Changes to a minibinder against a Planctomycetota insulinase family protein

Target sequence: MAAAASSIIAVSGRVDAAELEEALETLLGGWRGLAEEPTPASAPPRGYDHIEDETNQVQIVLMHDAPAEPSEDAVLERLAVRVLSGGMSSRLFTEVREKRGLCYSVHARYSTDRDFGLVSASVGTQPDRAQESLDVLVSEMQRLSTPEGKITPEEFRRAVAGLKSGLVFSGESTDARASAAAHDLFRLGRPRSLAEIAAEIDAVTLDRLNAYVASRQMGRVTVQTLGPEALTVPASIR

Starting binder, 75 residues: GFDIRLGSLKEGDKVYYILNVKDKDTGRIKYWVQPEPLDENINDAQLTARMEKLAEELESELKKRGINVKITVVN

Predicted structure:
């Protein structure tokens, strides 16, 4: 609450970051302080990289560009990724693991920062299933942007419910709420309440989401594989 | 230089006060947060005035320490 009284001797025409932080720690005693390291400014390398290893458990990772946190499209991308990977009824789980038995695990994640966004999708599989796993993974991620792969009303309802469930769980942690509010203040110029975030999600219509995914571009793609043999990257993402 | 912002969030029965410090040279961000009980009668203008008073007090205390910075109150 109120700043504590202090006595400090400072001589300067220039302010050192450590000096400012130390003074604020003193003056804001009782406030919880956190620091974030700078995020790298460079884009991740694109293309295919293979690490040869005699493992029986092949790892496949696909990464592509996505909207940064301040983008108005971020909520749409978040919903699209939940359609792909938001549980046991999601497309990647259904098409790679359940229908075809290709993998031990499959999932996709949308990660954002102040200057960029990234979708990563990963599959853990056996060597003799690895090429088909990559092919199906790529096919399903691309199908989202086709007329045949439009998001259904049922998929949309589940994605919205899942995203809002995540908000409820984050609301039970003061630390999570504090970090989110500070992030919003920096990235958006003001913090958002959970109710405001939920309203942003609720304002999305299925038509708007499908318009977004139809125009969604993966851009240049990174594929990384770990296993006994390199894979062939599908021509559609080269 | 530094970009220093003081903001607040009313949520549930709490108000969160947040101070962000961004070092413009390195991009590093440090922040402090303080949840406090929400005064049901405070309106947005009164909350802003409270934050402006806090910013002025912090600037004054920092100045006593030889640190001259501007703290921007944001809504």
């Amino acid at each position: 609450m109120a700043a504590a009284a202090s006595s400090i001797i400072a001589v300067s025409g220039r302010v050192d970051a450590a000096e400012l932080e130390e003074a604020l720690e003193t003056l804001l005693g009782g406030w919880r302080g956190l620091a974030e390291e700078p995020t790298p400014a460079s884009a991740p390398p694109r293309g295919y990289d293979h690490i040869e290893d005699e493992t029986n458990q092949v790892q496949i990772v696909l990464m592509h560009d996505a909207p940064a946190e301040p983008s108005e499209d971020a909520v749409l991308e978040r919903l699209a990724v939940r359609v792909l990977s938001g549980g046991m009824s999601s497309r990647l789980f259904t098409e790679v693991r359940e229908k075809r038995g290709l993998c031990y695990s499959v999932h996709a994640r949308y990660s954002t920062d102040r200057d960029f966004g990234l979708v990563s999708a990963s599959v853990g599989t056996q060597p003799d299933r690895a090429q088909e796993s990559l092919d199906v993974l790529v096919s399903e991620m691309q199908r989202l942007s086709t007329p045949e792969g439009k998001i259904t009303p049922e998929e949309f309802r589940r994605a919205v419910a899942g995203l809002k469930s995540g908000l409820v769980f984050s609301g039970e942690s003061t630390d999570a709420r504090a970090s989110a509010a500070a992030h919003d203040l920096f990235r958006l110029g003001r913090p958002r309440s959970l109710a405001e975030i939920a309203a942003e999600i609720d304002a999305v219509t299925l038509d708007r989401l499908n318009a977004y995914v139809a125009s969604r571009q993966m851009g240049r793609v990174t594929v990384q594989t770990l296993g006994p043999e390199a894979l062939t990257v599908p021509a559609s993402i080269r | 230089g530094f970009d220093i912002r003081l903001g607040s969030l009313k949520e549930g029965d709490k108000v969160y006060y947040i101070l962000n410090v961004k070092d413009k040279d390195t991009g590093r961000i440090k922040y402090w947060v303080q949840p406090e009980p929400l005064d049901e009668n405070i309106n947005d203008a009164q909350l802003t005035a409270r934050m402006e008073k806090l910013a002025e007090e912090l600037e004054s205390e920092l100045k006593k320490r030889g640190i001259n910075v501007k703290i921007t109150v944001v809504n």

The site on this insulinase family protein spans a helix running from about A17 to L27, the loop after it through W31 and L34, a second helix from about T174 to F186, and the stretch leading to L194. The binder faces it with three strands and a helix. Every structure and binding effect here is computed, not measured, and may be mistaken. Each step is compared with the working design, the best binder up to that point.

Step 1. The F2L, I4L, P35F, V74P variant of the binder is predicted to lose affinity. In the starting design, F2 lies against target V15, A17 and L20, and V74 against target L185, while I4 and P35 only graze the target. The variant cannot be placed reliably. A smaller side chain at 2 or a backbone constrained by proline at 74 could be responsible, but the four effects cannot be separated.

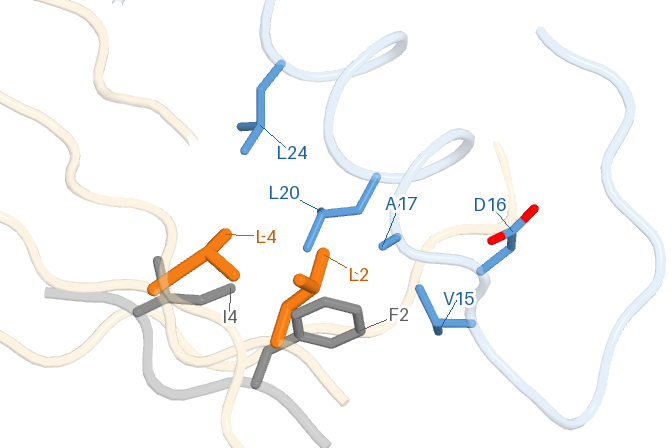
F2L and I4L near target V15, A17 and L20, overlaid on the earlier pose, with old side chains gray, new ones orange and target residues blue. In every panel, a dashed line is a polar contact in that particular model; the text goes by what most predictions agree on, which may be fewer bonds.

Step 2. Carrying P35E, the binder forms a modelled interaction that roughly matches that of the working design. Proline and glutamate alike only brush target T174 from the third strand, which may be why such different chemistry matters so little. Elsewhere, binder F2 gains target D16 and binder E11 loses target S193. The change is not kept.

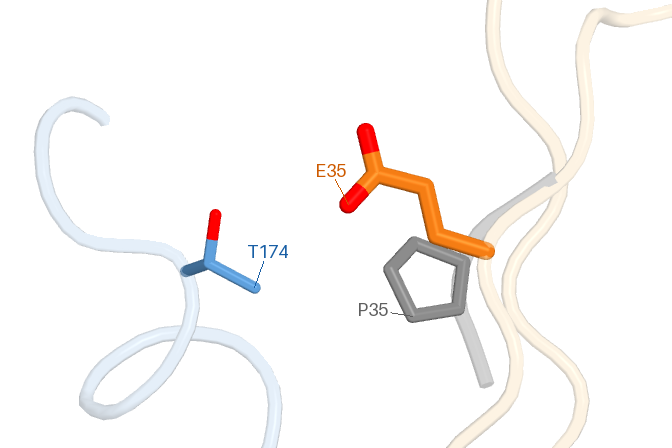
P35E beside target T174.

Step 3. For the Q34D, L62V, V74L variant, the predicted strength of binding shrinks. Binder Q34 rests on target W31, V74 on target L185, and the helix residue L62 on target L20, L24 and L27. No dependable model of the new complex emerges. Valine is shorter than leucine and less suited to a helix, so it may fill that hydrophobic patch poorly, though it is only one suspect.

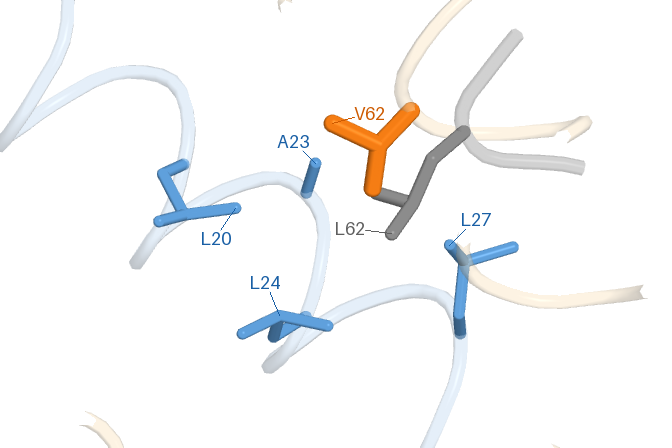
L62V with target L20, A23, L24 and L27.

Step 4. The I4E, E11Q, L58K variant loses a great deal of predicted affinity. Binder E11 forms a salt bridge with target R177 and a hydrogen bond to the backbone of target L194, and glutamine lacks the charge for the first. The other changes put charges near target L20 and L28, where hydrocarbon sat before. Any of these could hurt, and the variant's position is uncertain.

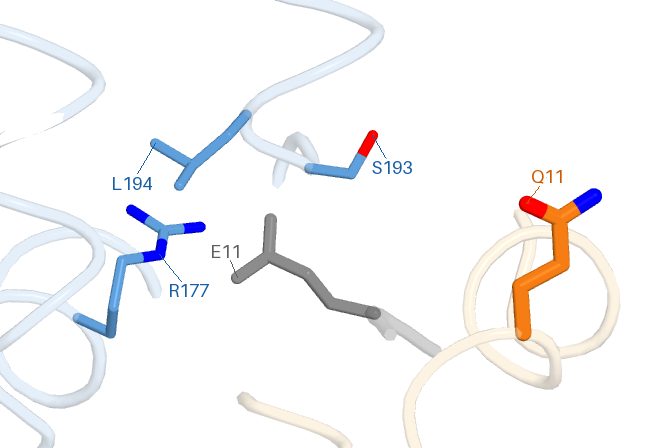
E11Q overlaid on the earlier pose, near target R177, S193 and L194.

Step 5. With E11R alone, the computed interaction is far weaker than that of the working design. The model gives no trustworthy arrangement, but the old contacts suggest a cause. Arginine brings a positive charge toward target R177, and its side chain cannot accept a backbone hydrogen bond as the glutamate can.

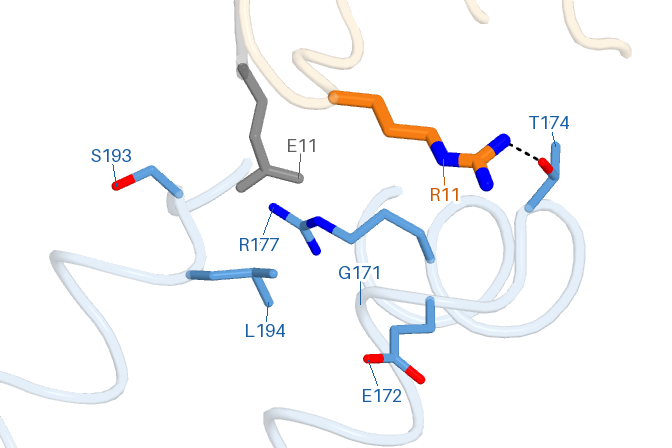
E11R with target E172, T174, R177, S193 and L194.

Step 6. For the R28V variant, the expected strength of binding falls. The third-strand arginine forms a salt bridge with target E21, whereas valine touches target P38 instead. Binder K30 shifts its own salt bridge from target E25 to E21 and loses contact with target L34. One positive side chain now serves an acidic patch that had two, a likely reason for the loss.

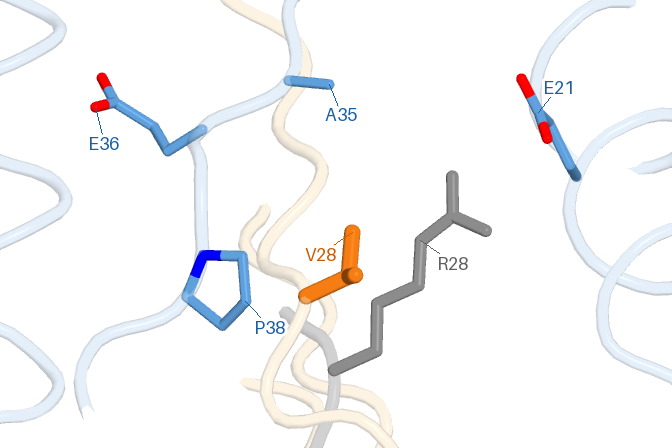
R28V among target E21, A35, E36 and P38.

Step 7. The R5N, V33I, E36V, I67L variant is predicted to lose affinity. Binder V33 pairs its backbone with target R32 and fits against target A178, while I67 touches target V15, E19 and L20. Binder R5 and E36 make little or no contact. An extra carbon at 33 might crowd the strand pairing, but with the complex poorly defined this remains a guess.

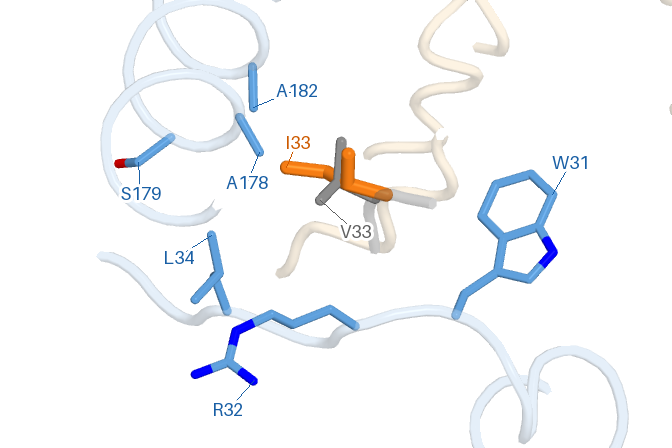
V33I near target W31, R32, L34 and A178.

Step 8. Carrying E11N, the binder forms a weaker predicted interaction than the working design, and it has no settled placement. Asparagine is neutral and shorter than glutamate, so it cannot form the salt bridge to target R177 and may not reach the backbone of target L194. The loss is milder than with arginine, consistent with removing an attraction without adding a repulsion.

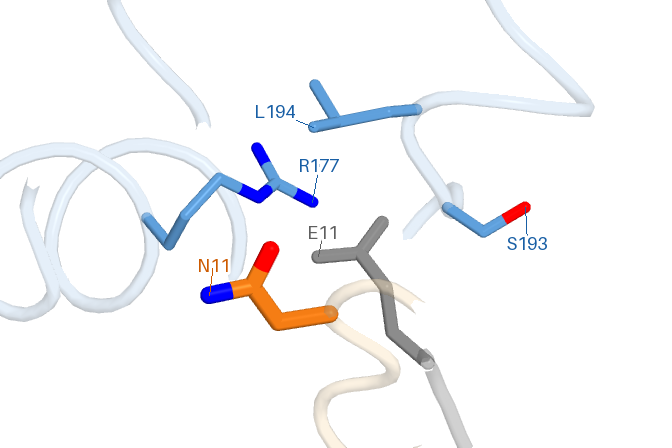
E11N overlaid on the earlier pose, with target R177, S193 and L194.

Step 9. For the Y17F, K22S, Y31F, V69L variant, the predicted strength of binding grows. Binder F31 keeps the backbone pairing with target L34. It gives up the tyrosine's hydrogen bond to target S179 and its contact with target E36, and now meets target H183 and F186 as well as A182. Binder L69 reaches target V15 and L20, where valine had no steady contact. F17 stays on target W31, and S22 on target F186. Better hydrophobic coverage plausibly explains the gain, though no single change can be credited. All four enter the working design.

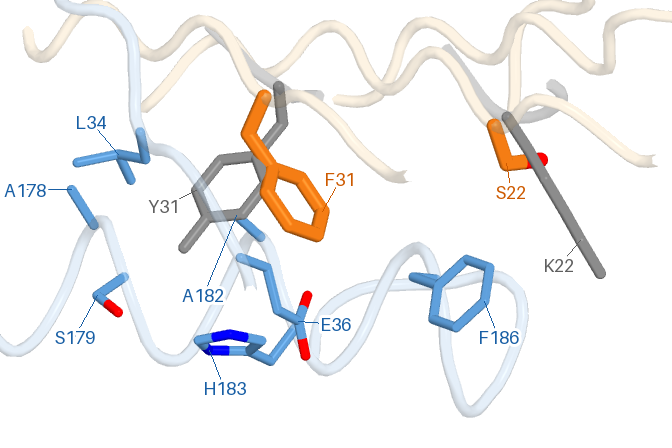
Y31F and K22S with target L34, S179, A182, H183 and F186.

Step 10. The I18R, E61D, L62V variant suffers a large loss of predicted affinity. Binder I18 sits on target A181, A182 and L185, a nonpolar surface with little to offer a long, charged arginine. The other two changes shorten helix side chains that touch target L27. The new complex is too uncertain to show which matters most.

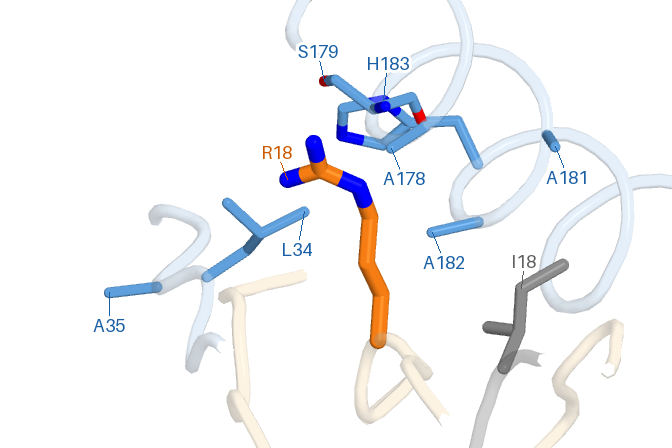
I18R overlaid on the earlier pose, near target A178, A181 and A182.

Step 11. With R5N, K14Y, R28L and K30P, the modelled interaction is much weaker than that of the working design. Binder K30 bridges to target E21 and E25. Proline removes that charge and could distort the strand just before F31 pairs with the target. The other changes remove three more positive charges, near target L185, T174 and E21 respectively. The variant has no reliable placement to confirm either explanation.

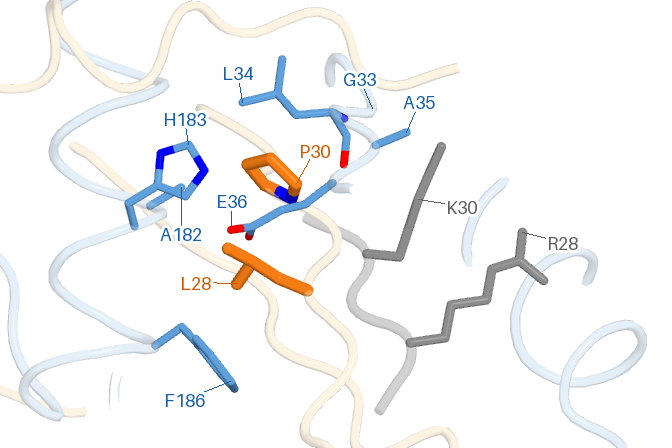
K30P and R28L overlaid on the earlier pose, near target G33, L34, A35 and E36.

Step 12. For the E11Q, K30A, L62V, I67L variant, the computed strength of binding shrinks sharply. Neither Q11 nor A30 can make the old salt bridges, to target R177 in one case and target E21 and E25 in the other. Both hydrophobic swaps affect side chains lying on target L20. Losing charge pairs on both sides of the site is a reasonable explanation, although the new contacts are unknown.

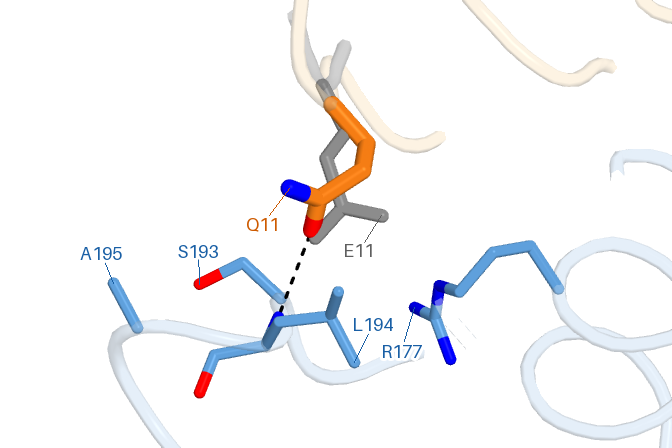
E11Q with target R177, S193, L194 and A195.

Step 13. The E11D, F31L, L54V variant is expected to lose much of its affinity. Aspartate keeps the charge but is one carbon shorter, perhaps too short to hold both target R177 and the L194 backbone. Leucine at 31 offers less surface to target A182, H183 and F186, and valine at 54 offers less to target W31. All three may fall short of their partners, but the model leaves the complex unresolved.

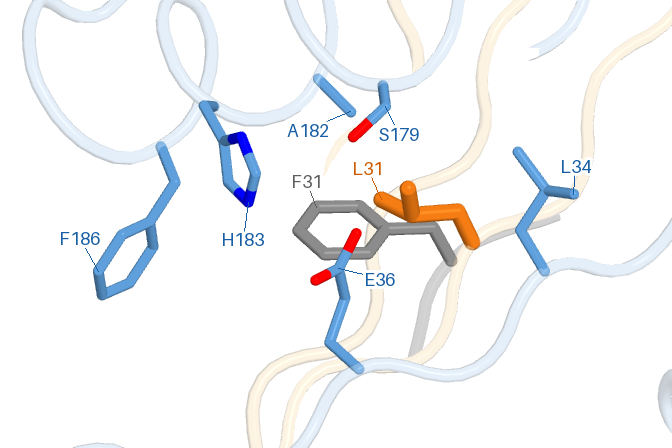
F31L among target L34, A182, H183 and F186.

Step 14. Carrying E61M, the binder forms a predicted interaction about equal to that of the working design. Both side chains lean on target L27 from the binder's helix, so the contact probably depends on their carbon stems more than on charge. Binder L19 and W32 regain contacts with target L24 and G33, without clear benefit. E61 stays.

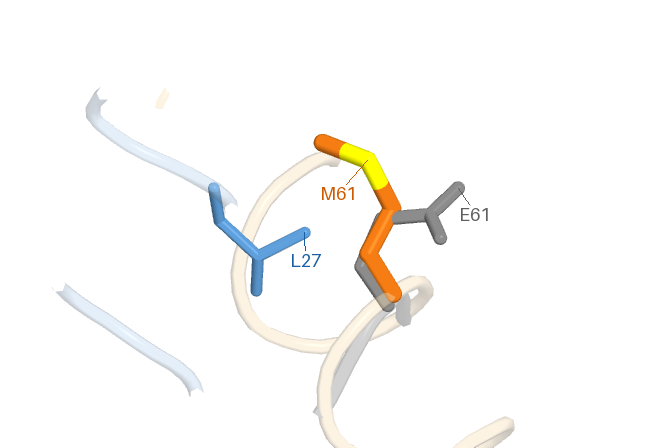
E61M beside target L27.

Step 15. For the I29N variant, the predicted strength of binding grows. Asparagine touches target F186, just as isoleucine did. Elsewhere, binder F2 and I4 gain contacts with target D16 and L20, but K30 loses its salt bridge to target E21 and R5 comes near the like-charged target R114. These mixed shifts do not explain the gain. N29 joins the working design.

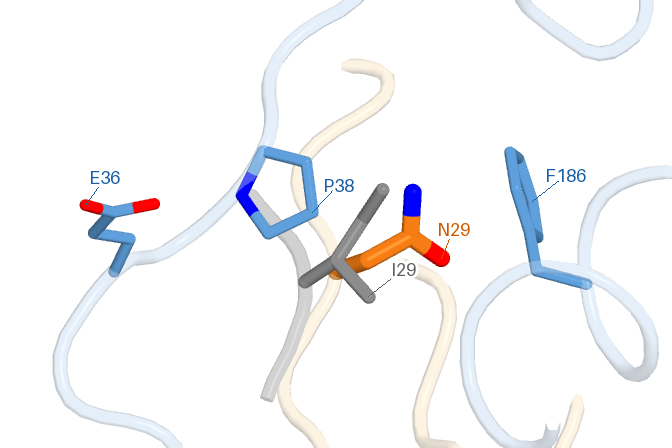
I29N with target E36, P38 and F186.

Step 16. The K24L, N29P, N68S variant loses a large share of its modelled affinity. Proline keeps the contact with target F186, and binder loop positions 24 and 68 have no lasting contact before or after. Binder K30 recovers its bridge to target E21 and R5 moves away from target R114, while I4 and R5 lose target L20 and L185. Nothing here accounts for so large a drop, which might instead involve the binder's own loops.

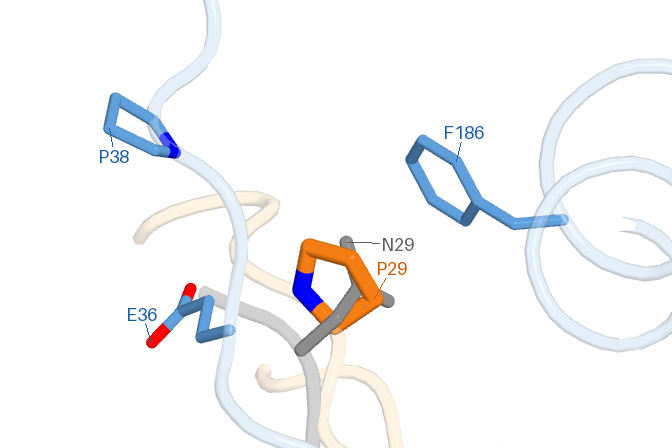
N29P with target E36, P38 and F186.

Step 17. With F17Y, N20S, K30F and Q34D, the predicted interaction is weaker than that of the working design. Binder Y17 and D34 still touch target W31, and position 20 moves from target F186 to L185. Binder F30 lies against target E21 but offers it no complementary charge, which may contribute. A new backbone hydrogen bond from binder N29 to target E36 is not enough to rescue the variant.

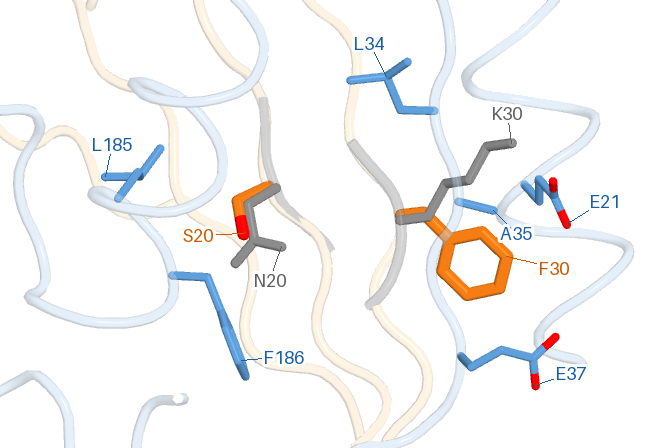
K30F and N20S near target E21, L34, L185 and F186.

Step 18. For the N20Q, N29P, Q34N variant, the computed strength of binding rises. The longer glutamine touches both target L185 and F186 and forms a hydrogen bond to the F186 backbone, a plausible source of the gain. Binder P29 stays on target F186 and N34 on target W31. Binder K30 now bridges to target E21 and E36, and R5 leaves target R114. N29P also appeared in step 16, so its effect evidently depends on, or is outweighed by, its companions. All three changes are kept.

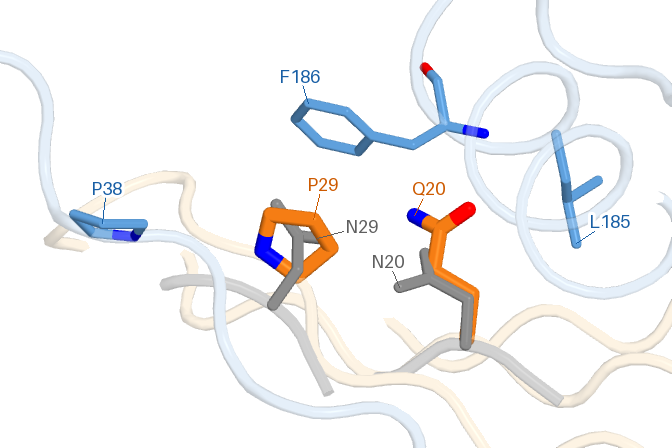
N20Q and N29P with target P38, L185 and F186.

The design from step 18 is the best overall, with a confidently modelled interface and far stronger predicted binding than the start. It carries Y17F, N20Q, K22S, I29P, Y31F, Q34N and V69L.

Final sequence: GFDIRLGSLKEGDKVYFILQVSDKDTGRPKFWVNPEPLDENINDAQLTARMEKLAEELESELKKRGINLKITVVN

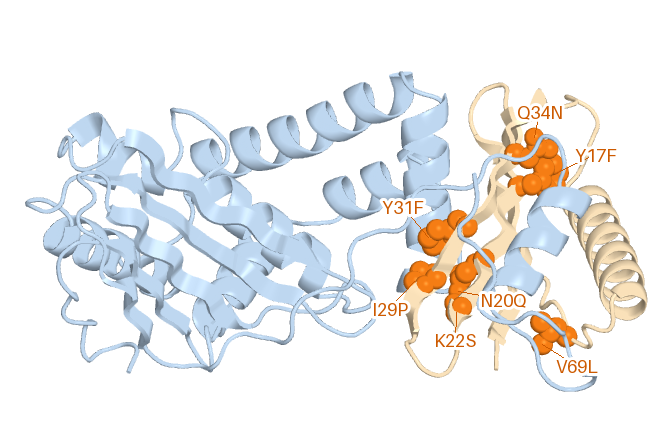
The whole final complex, with the target pale blue, the binder pale orange and side chains that differ from the start as orange spheres.

The predictions favor a binder whose third strand pairs with the target loop, through the backbones of F31 and V33. Aromatic side chains accompany that pairing: F31 against target A182, H183 and F186, and W32 against target L24, L28 and W31. Hydrophobic binder residues cover the rest, with I18 on target A181, A182 and L185, and F2, L54, L58, L62, I67 and L69 along the surface from target V15 to W31. Glutamine at binder position 20 adds a hydrogen bond to the target backbone.

The clearest charge preference is glutamate at binder position 11, facing target R177 and L194. Every variant that replaces it fares worse, including two single changes. Positive side chains at binder positions 28 and 30 also appear to suit the target's acidic residues, with R28 finally meeting D113 and K30 meeting E21 and E36. Binder positions 35 and 61 tolerate the substitutions tried there alone, and position 29 does not need a large hydrophobic side chain.

The predictions argue most directly against losing the acid at 11 or the arginine at 28. On weaker evidence from combined changes, they also discourage charges at 18 and 58, smaller side chains at 31 and 62, and the removal of lysine at 30.